# Recognizing a charged helical surface on a luciferase domain-containing protein

A surface that mixes hydrocarbon with both kinds of charge poses a difficult problem: a partner must cover the nonpolar groups while compensating any charges it strips of water. The site studied here, on a luciferase domain-containing protein from Bacillales, was largely helical, with valine, leucine and methionine lying among glutamate, lysine and arginine.

Target sequence: MKQSKRDFLMEQLLLWPGVTVQPHRFGGDEFVLDGKEIGHLHGDHLVDLMLTKPVRDRVVEAGLASPHHIYPDSGWVSVYLKTTEDVKQAIELLRMNYERIEKSRKA

Starting nanobody: AVQLQASGGGFVQPGGSLRLSCAASGFLSILGGIGWFRQAPGKEREFVSYIYIVDGLAYYADSVKGRFTISRDNSKNTVYLQMNSLRAEDTATYYCAKKKHFAPFYGRVESYYWGQGTQVTVSS

In silico complex, binder last:
Amino acid sequence: MKQSKRDFLMEQLLLWPGVTVQPHRFGGDEFVLDGKEIGHLHGDHLVDLMLTKPVRDRVVEAGLASPHHIYPDSGWVSVYLKTTEDVKQAIELLRMNYERIEKSRKA
Amino acid sequence: AVQLQASGGGFVQPGGSLRLSCAASGFLSILGGIGWFRQAPGKEREFVSYIYIVDGLAYYADSVKGRFTISRDNSKNTVYLQMNSLRAEDTATYYCAKKKHFAPFYGRVESYYWGQGTQVTVSS
């Protein structure tokens, strides 16, 4: 069965307790936990998410995400969803943000 | 394939300390992490601690919070578990594990690559 990258990614994140989806203000689907953005998805081809600058630098240096297409010097990164591997990398990055938001709730 | 080797176990009195090491060989994505699990005789393998490679963010089971500290070397290939204030109930085989690349997000045993274990025995 053929499933779009968008549908697969949406299905996976919505399994995570507390995750909701809302329209992103610049288009696409925004994933939210506790009122905080985990990241967002543009169509079937691009995930953007905010990392701390040191983490963003390491992720970009390792070739696992790109500098953000609008804010290339920020903590934002872009993952272009060309392959199944790219989708999995995007999900791993989103999971990191989910867990950081989750940990801050427990403080 | 990733190879994981846990070491540093031993015999220690209650209240004592041990430091376990997990050496990884092969490819480790910086998006992932290394976890410590333990298994006492007749019990299921249980989560102890997890650390992300990219930034060192760490998680702990409630039973070890405040006593155990997970850390990584400046190298992404070695992770440590400092165990302080050890108790008899900490006696177990300790395993380090890496989540399978693109495995489901549930922390089930089959979702991890496992290293060989190292025995920790806490006894007076």

Numbering is sequential along each chain and follows no antibody convention. All structures and outcomes were computed, and statements about binding describe predicted interface quality, untested by experiment. Each mutant was built from and compared with the incumbent, the best design up to that point.

## 1. Phe102Tyr

Phe102, in the binder's CDR3, rested against target Lys88. Adding a hydroxyl left predicted binding essentially unchanged, and the starting design remained the incumbent. Tyrosine kept the contact, its backbone hydrogen-bonded to target Glu92, and binder Tyr106 reached target Glu99, all without evident benefit.

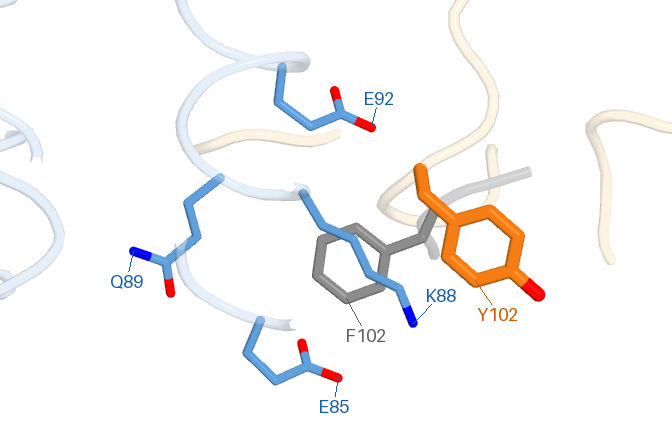
Phe102Tyr, with the old side chain gray, the new one orange, and target Glu85, Lys88, Gln89 and Glu92 blue. Only one of the repeated predictions is pictured each time, with dashes for its possible hydrogen bonds; some don't hold up in repeat predictions, and the text doesn't count them.

## 2. Phe105Gly

The CDR3 residue Phe105 only grazed target Arg95. The glycine mutant was a better predicted binder and became the incumbent. Gly105 lay at the margin of target Arg95 and Glu99, while binder His101 and Tyr106 settled against target Lys88 and Glu99, respectively. Removing a little-used ring may have let the loop seat more closely.

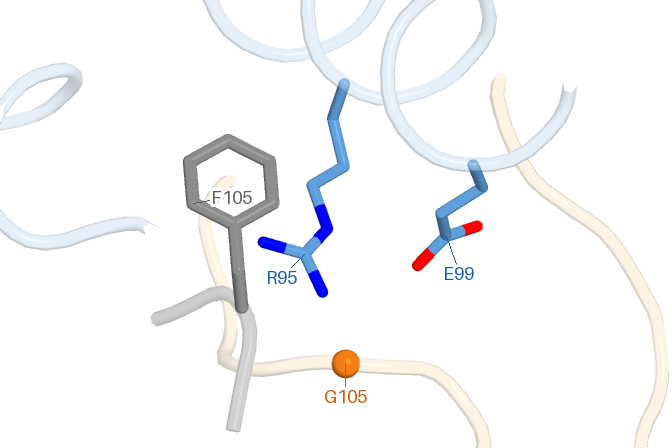
Phe105Gly near target Arg95 and Glu99, with the old binder laid onto the new pose.

## 3. Asp55Tyr

In CDR2, Asp55 lay against target Val55. Tyrosine was expected to reduce affinity sharply. No reliable binding arrangement emerged, so the cause is uncertain, but the ring may have been too large for this position.

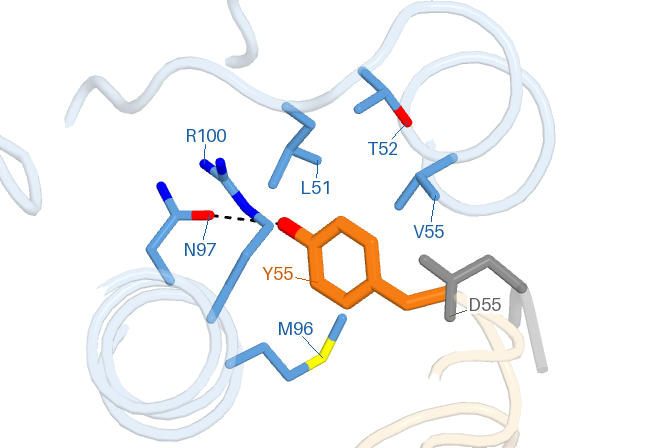
Asp55Tyr among target residues including Val55, Met96 and Arg100.

## 4. Lys99Leu

The incumbent's Lys99, in CDR3, made only marginal contact with target Glu92. Leucine gave a poorer predicted binder. It found no stable partner, and despite some new contacts elsewhere, binder Tyr52 left target Met96 and binder Tyr59 lost its hydrogen bond to the backbone of target Glu99. The lysine probably helped position the nanobody, perhaps through its charge.

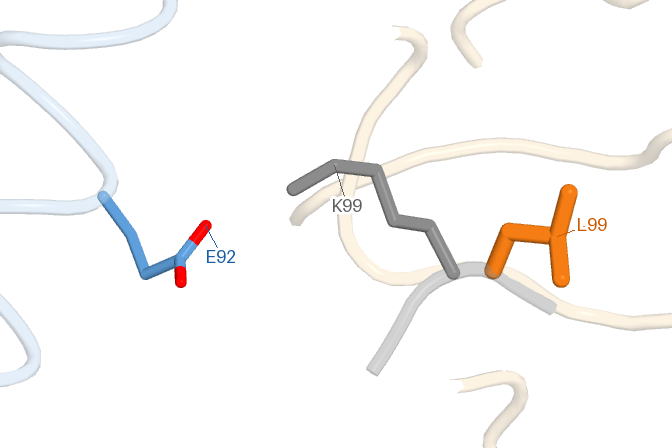
Lys99Leu beside target Glu92.

## 5. Tyr52Gln + Tyr106Arg

Tyr52 of CDR2 covered target Met96 and hydrogen-bonded to target Glu99, which Tyr106 of CDR3 also touched. Together the changes were expected to reduce affinity. Arg106 formed salt bridges with target Glu99 and Glu102, but Gln52 merely leaned on Glu99. The new ion pairs may not have repaid the loss of aromatic packing, although neither change was tested alone.

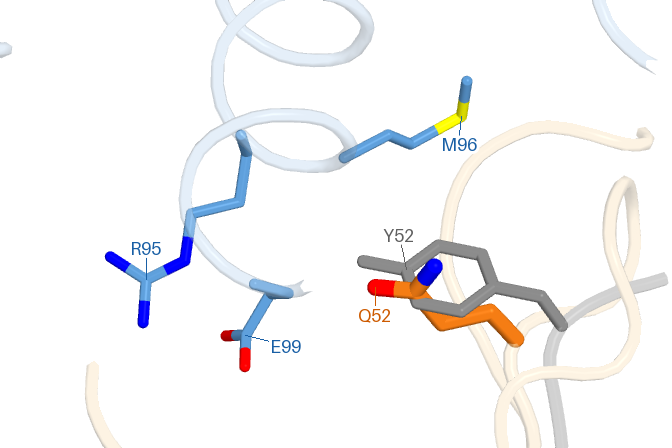
Tyr52Gln with target Arg95, Met96 and Glu99.

## 6. Gly105Glu

Binder Gly105 brushed target Arg95 and Glu99. With glutamate there, the nanobody was a far poorer predicted binder and could not be placed with confidence. Restoring a side chain may have constrained the loop, and its charge may have repelled target Glu99.

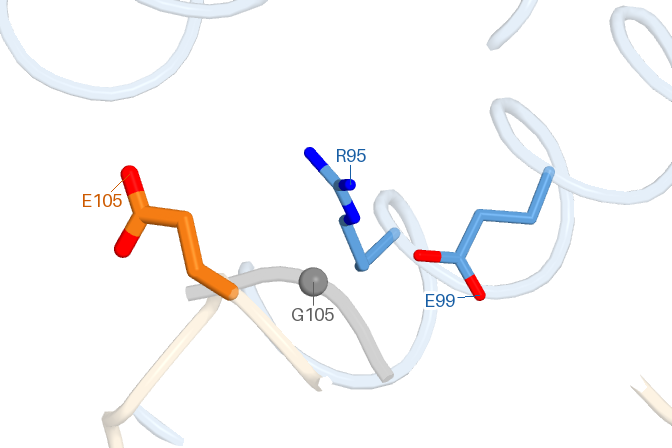
Gly105Glu near target Arg95 and Glu99.

## 7. Asp55Glu

This change lengthened binder Asp55, the neighbor of target Val55, by one methylene. A large reduction in affinity was expected, and the model settled on no convincing complex. Since glutamate kept the charge yet fared badly, as tyrosine had, the position probably required a short side chain.

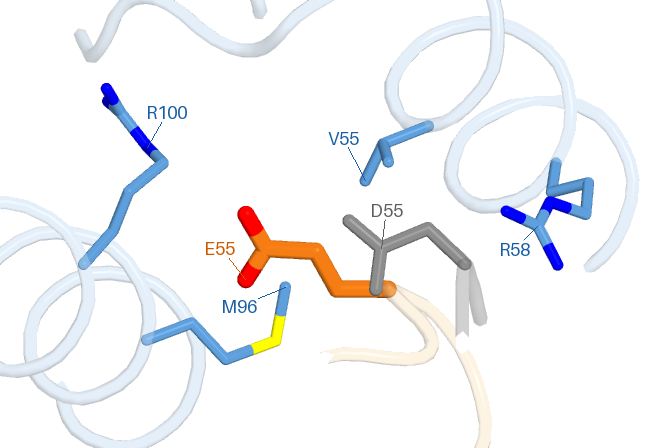
Asp55Glu with target Val55, Arg58, Met96 and Arg100.

## 8. Phe102Gly

In the incumbent, Phe102 touched target Phe8, Gln12, Lys88 and Ile91, and its backbone hydrogen-bonded to target Glu92. Deleting the ring gave a comparable predicted binder, and phenylalanine was retained. Only the backbone bond survived, suggesting that the ring's contacts offered little net benefit in this setting.

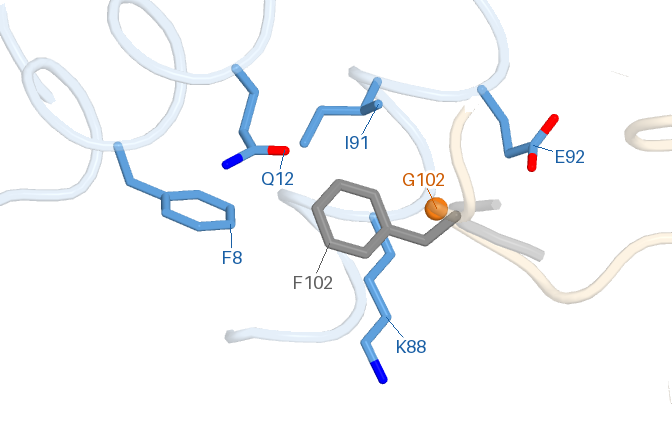
Phe102Gly with target Phe8, Gln12, Lys88, Ile91 and Glu92.

## 9. Ile30Val + Val54Ile

Ile30 of CDR1 nestled against target Arg58, Ala62 and Leu64, while Val54 of CDR2 met target Val55 and Arg58. The double mutant was a poorer predicted binder. Ile54 additionally reached target Val59, but Val30 scarcely met its partners. Looser CDR1 packing was a plausible cause, though crowding in CDR2 could not be excluded.

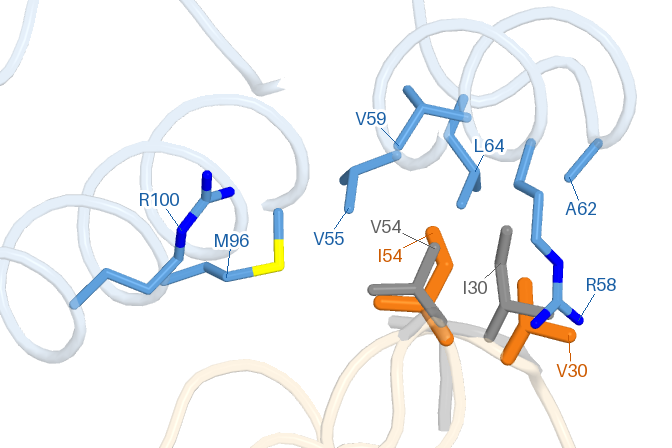
Ile30Val and Val54Ile among target residues including Val55, Arg58, Val59, Ala62 and Leu64.

## 10. Ile30Leu + Phe102Ile

Binder Ile30 contacted target Arg58, Ala62 and Leu64, and binder Phe102 lay on the patch around target Lys88 and Ile91. This pair of changes was expected to reduce affinity greatly, and it yielded no trustworthy structure. Because the same incumbent had tolerated losing the ring, suspicion fell on leucine's different branching, but a β-branched residue in CDR3 could also have interfered.

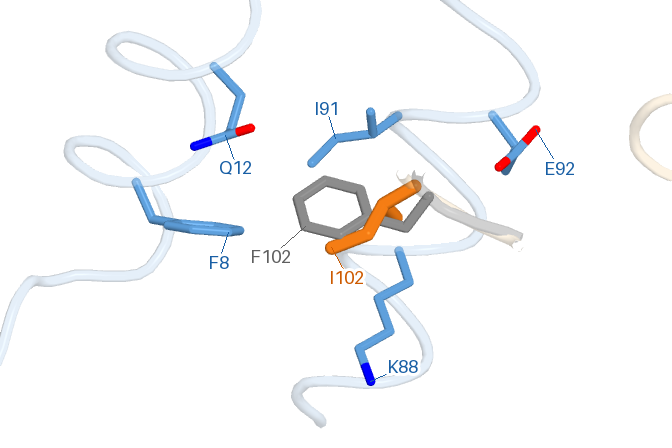
Phe102Ile with target Phe8, Gln12, Lys88, Ile91 and Glu92.

## 11. Leu31Val + Val54Tyr

Leu31 of CDR1 sat among target Leu64, Gln89, Glu92 and Leu93, and binder Val54 adjoined target Val55 and Arg58. The result was a much poorer predicted binder of uncertain orientation. Shortening one side chain could have opened a gap, and enlarging the other could have caused a clash. Their effects were not separated.

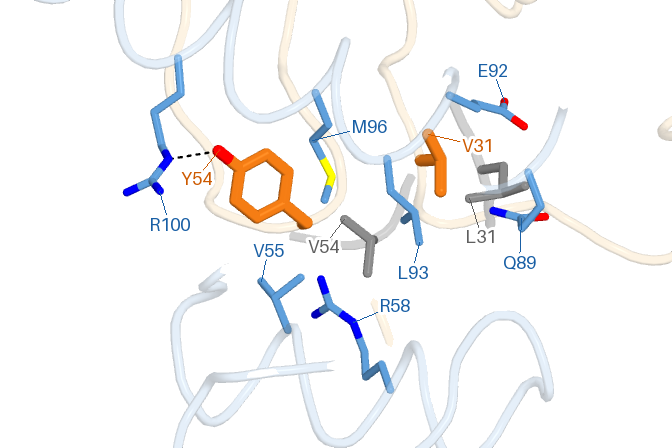
Leu31Val and Val54Tyr among target residues including Val55, Arg58, Gln89 and Leu93.

## 12. Leu57Trp

Leu57 of CDR2 lay along target Arg100 and Lys103. Tryptophan was expected to reduce affinity severely. No dependable contacts could be assigned, but the rigid indole was perhaps too bulky to fit beside these basic side chains.

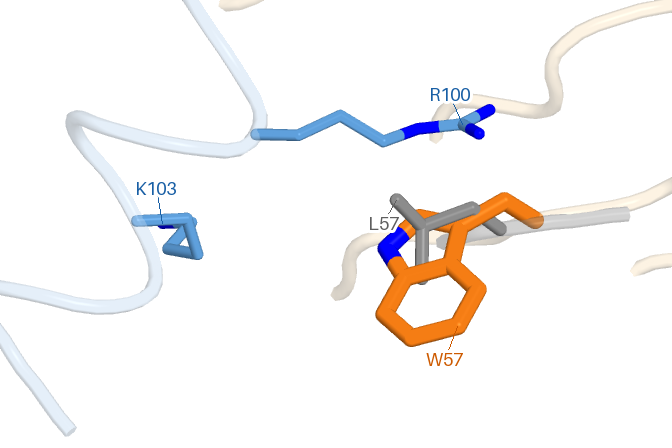
Leu57Trp beside target Arg100 and Lys103.

## 13. His101Phe

His101 of CDR3 was in contact with target Lys88, Gln89 and Glu92. Phenylalanine made a better predicted binder and was carried forward. Its partners were the same, so the contacts alone did not explain the gain. The less polar ring may have been easier to bury against their methylene groups.

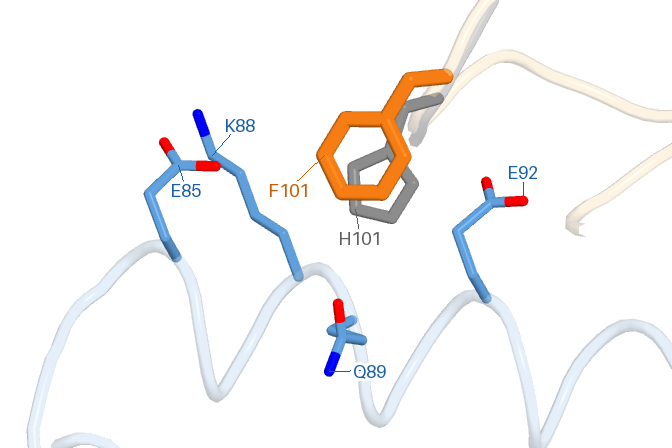
His101Phe with target Glu85, Lys88, Gln89 and Glu92.

## 14. Leu57Asp + Phe101Arg

Binder Leu57 faced target Arg100 and Lys103, and binder Phe101 faced target Lys88, Gln89 and Glu92. Charging both positions was expected to enhance affinity, and this mutant became the incumbent. Asp57 formed a salt bridge with target Lys103. Arg101 lay against target Glu92, paired with its charge and hydrogen-bonded to target Gln89. Charge complementarity probably outweighed the losses, which included binder Phe102's contacts with target Phe8 and Gln12, but neither change could be credited alone.

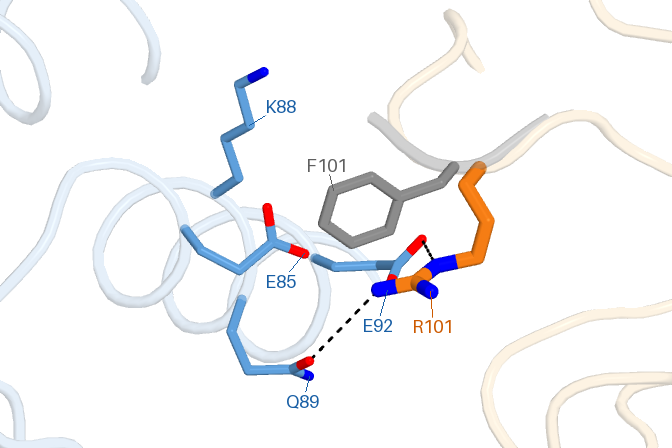
Phe101Arg with target Glu85, Lys88, Gln89 and Glu92.

## 15. Ile30Met + Arg101Lys

Binder Ile30 still touched target Arg58, Ala62 and Leu64, while binder Arg101 engaged target Gln89 and Glu92. Replacing both produced a poorer predicted binder. Met30 missed Leu64, and Lys101 only skimmed Glu92, without the salt bridge or hydrogen bond. Either loss could have mattered, as similar chemistry apparently did not ensure a similar fit.

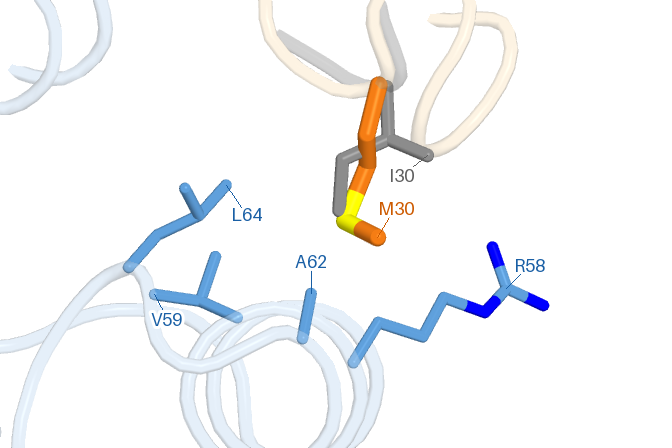
Ile30Met with target Arg58, Val59, Ala62 and Leu64.

## 16. Val54Trp

Binder Val54 fitted against target Val55, Arg58 and Met96, with its backbone hydrogen-bonded to Arg58. The tryptophan mutant was a far poorer predicted binder, lacking any well-defined placement. Every mutant that enlarged this residue had lost ground, consistent with a tight space, though only this one isolated the position.

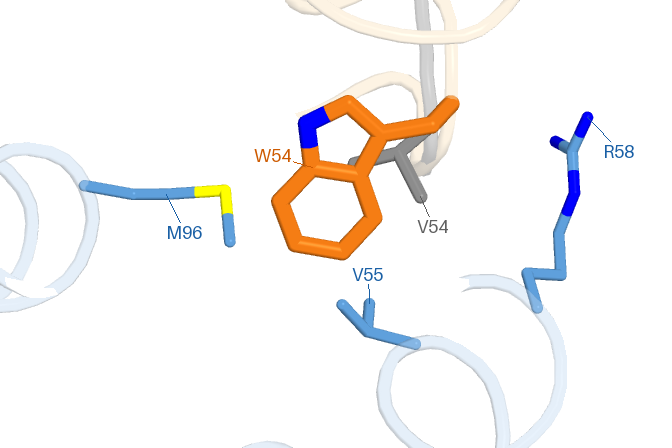
Val54Trp near target Val55, Arg58 and Met96, with the mutant laid onto the earlier design's pose.

## 17. Phe102Tyr

Now next to Arg101, binder Phe102 rested on target Lys88 and Glu92 and kept its backbone bond to the latter. Expected affinity hardly moved with tyrosine, and the incumbent stood. All these contacts persisted, and the hydroxyl apparently found no useful partner.

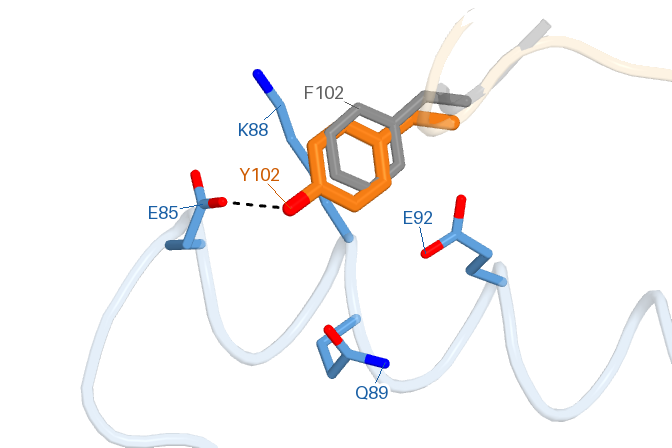
Phe102Tyr beside target Glu85, Lys88, Gln89 and Glu92.

## 18. Phe102Gly

This change removed the binder ring lying on target Lys88 and Glu92. It was expected to reduce affinity and was not kept. The backbone bond remained, and binder Asp55 and Arg101 gained salt bridges with target Arg100 and Glu85, respectively, but the ring's packing was gone. The same deletion had been neutral in mutant 8, so the ring's value seemingly depended on its surroundings, perhaps because it now sheltered the pairing of binder Arg101 with target Glu92.

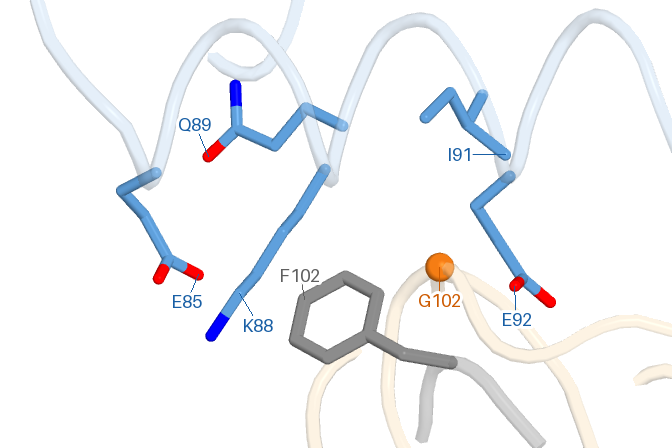
Phe102Gly with target Glu85, Lys88, Gln89, Ile91 and Glu92.

## What the site asked of a binder

The best design was mutant 14, which differed from the start by Leu57Asp + His101Arg + Phe105Gly. It was a far better predicted binder than the starting nanobody, although confidence in its modelled interface was moderate.

Final sequence: AVQLQASGGGFVQPGGSLRLSCAASGFLSILGGIGWFRQAPGKEREFVSYIYIVDGDAYYADSVKGRFTISRDNSKNTVYLQMNSLRAEDTATYYCAKKKRFAPGYGRVESYYWGQGTQVTVSS

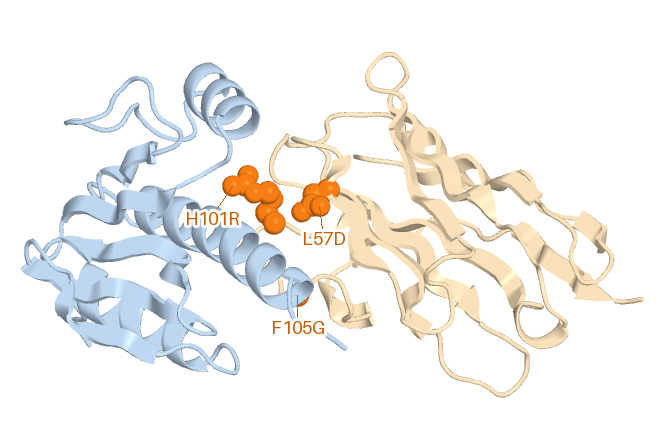
The whole final complex, with the target pale blue, the binder pale orange and the side chains that differ from the start as orange spheres.

The predictions favored a closely fitted aliphatic center: binder Ile30 and Leu31 over target Ala62, Leu64 and Leu93, and a compact binder Val54 against target Val55, Arg58 and Met96. Beside it they favored a short Asp55 and the binder's Tyr52, Tyr59 and Tyr106, gathered around target Glu99.

On the flanks, the preferred design matched charges, setting binder Asp57 against target Lys103 and binder Arg101 against target Glu92. CDR3 fared best with Lys99 retained, glycine at 105 and, in the final setting, phenylalanine or tyrosine at 102.

The predictions argued against large aromatics at binder positions 54, 55 and 57, and against glutamate at 55 or 105. They also counseled caution with conservative changes at binder Ile30, Leu31 and Arg101, although that evidence came only from double mutants.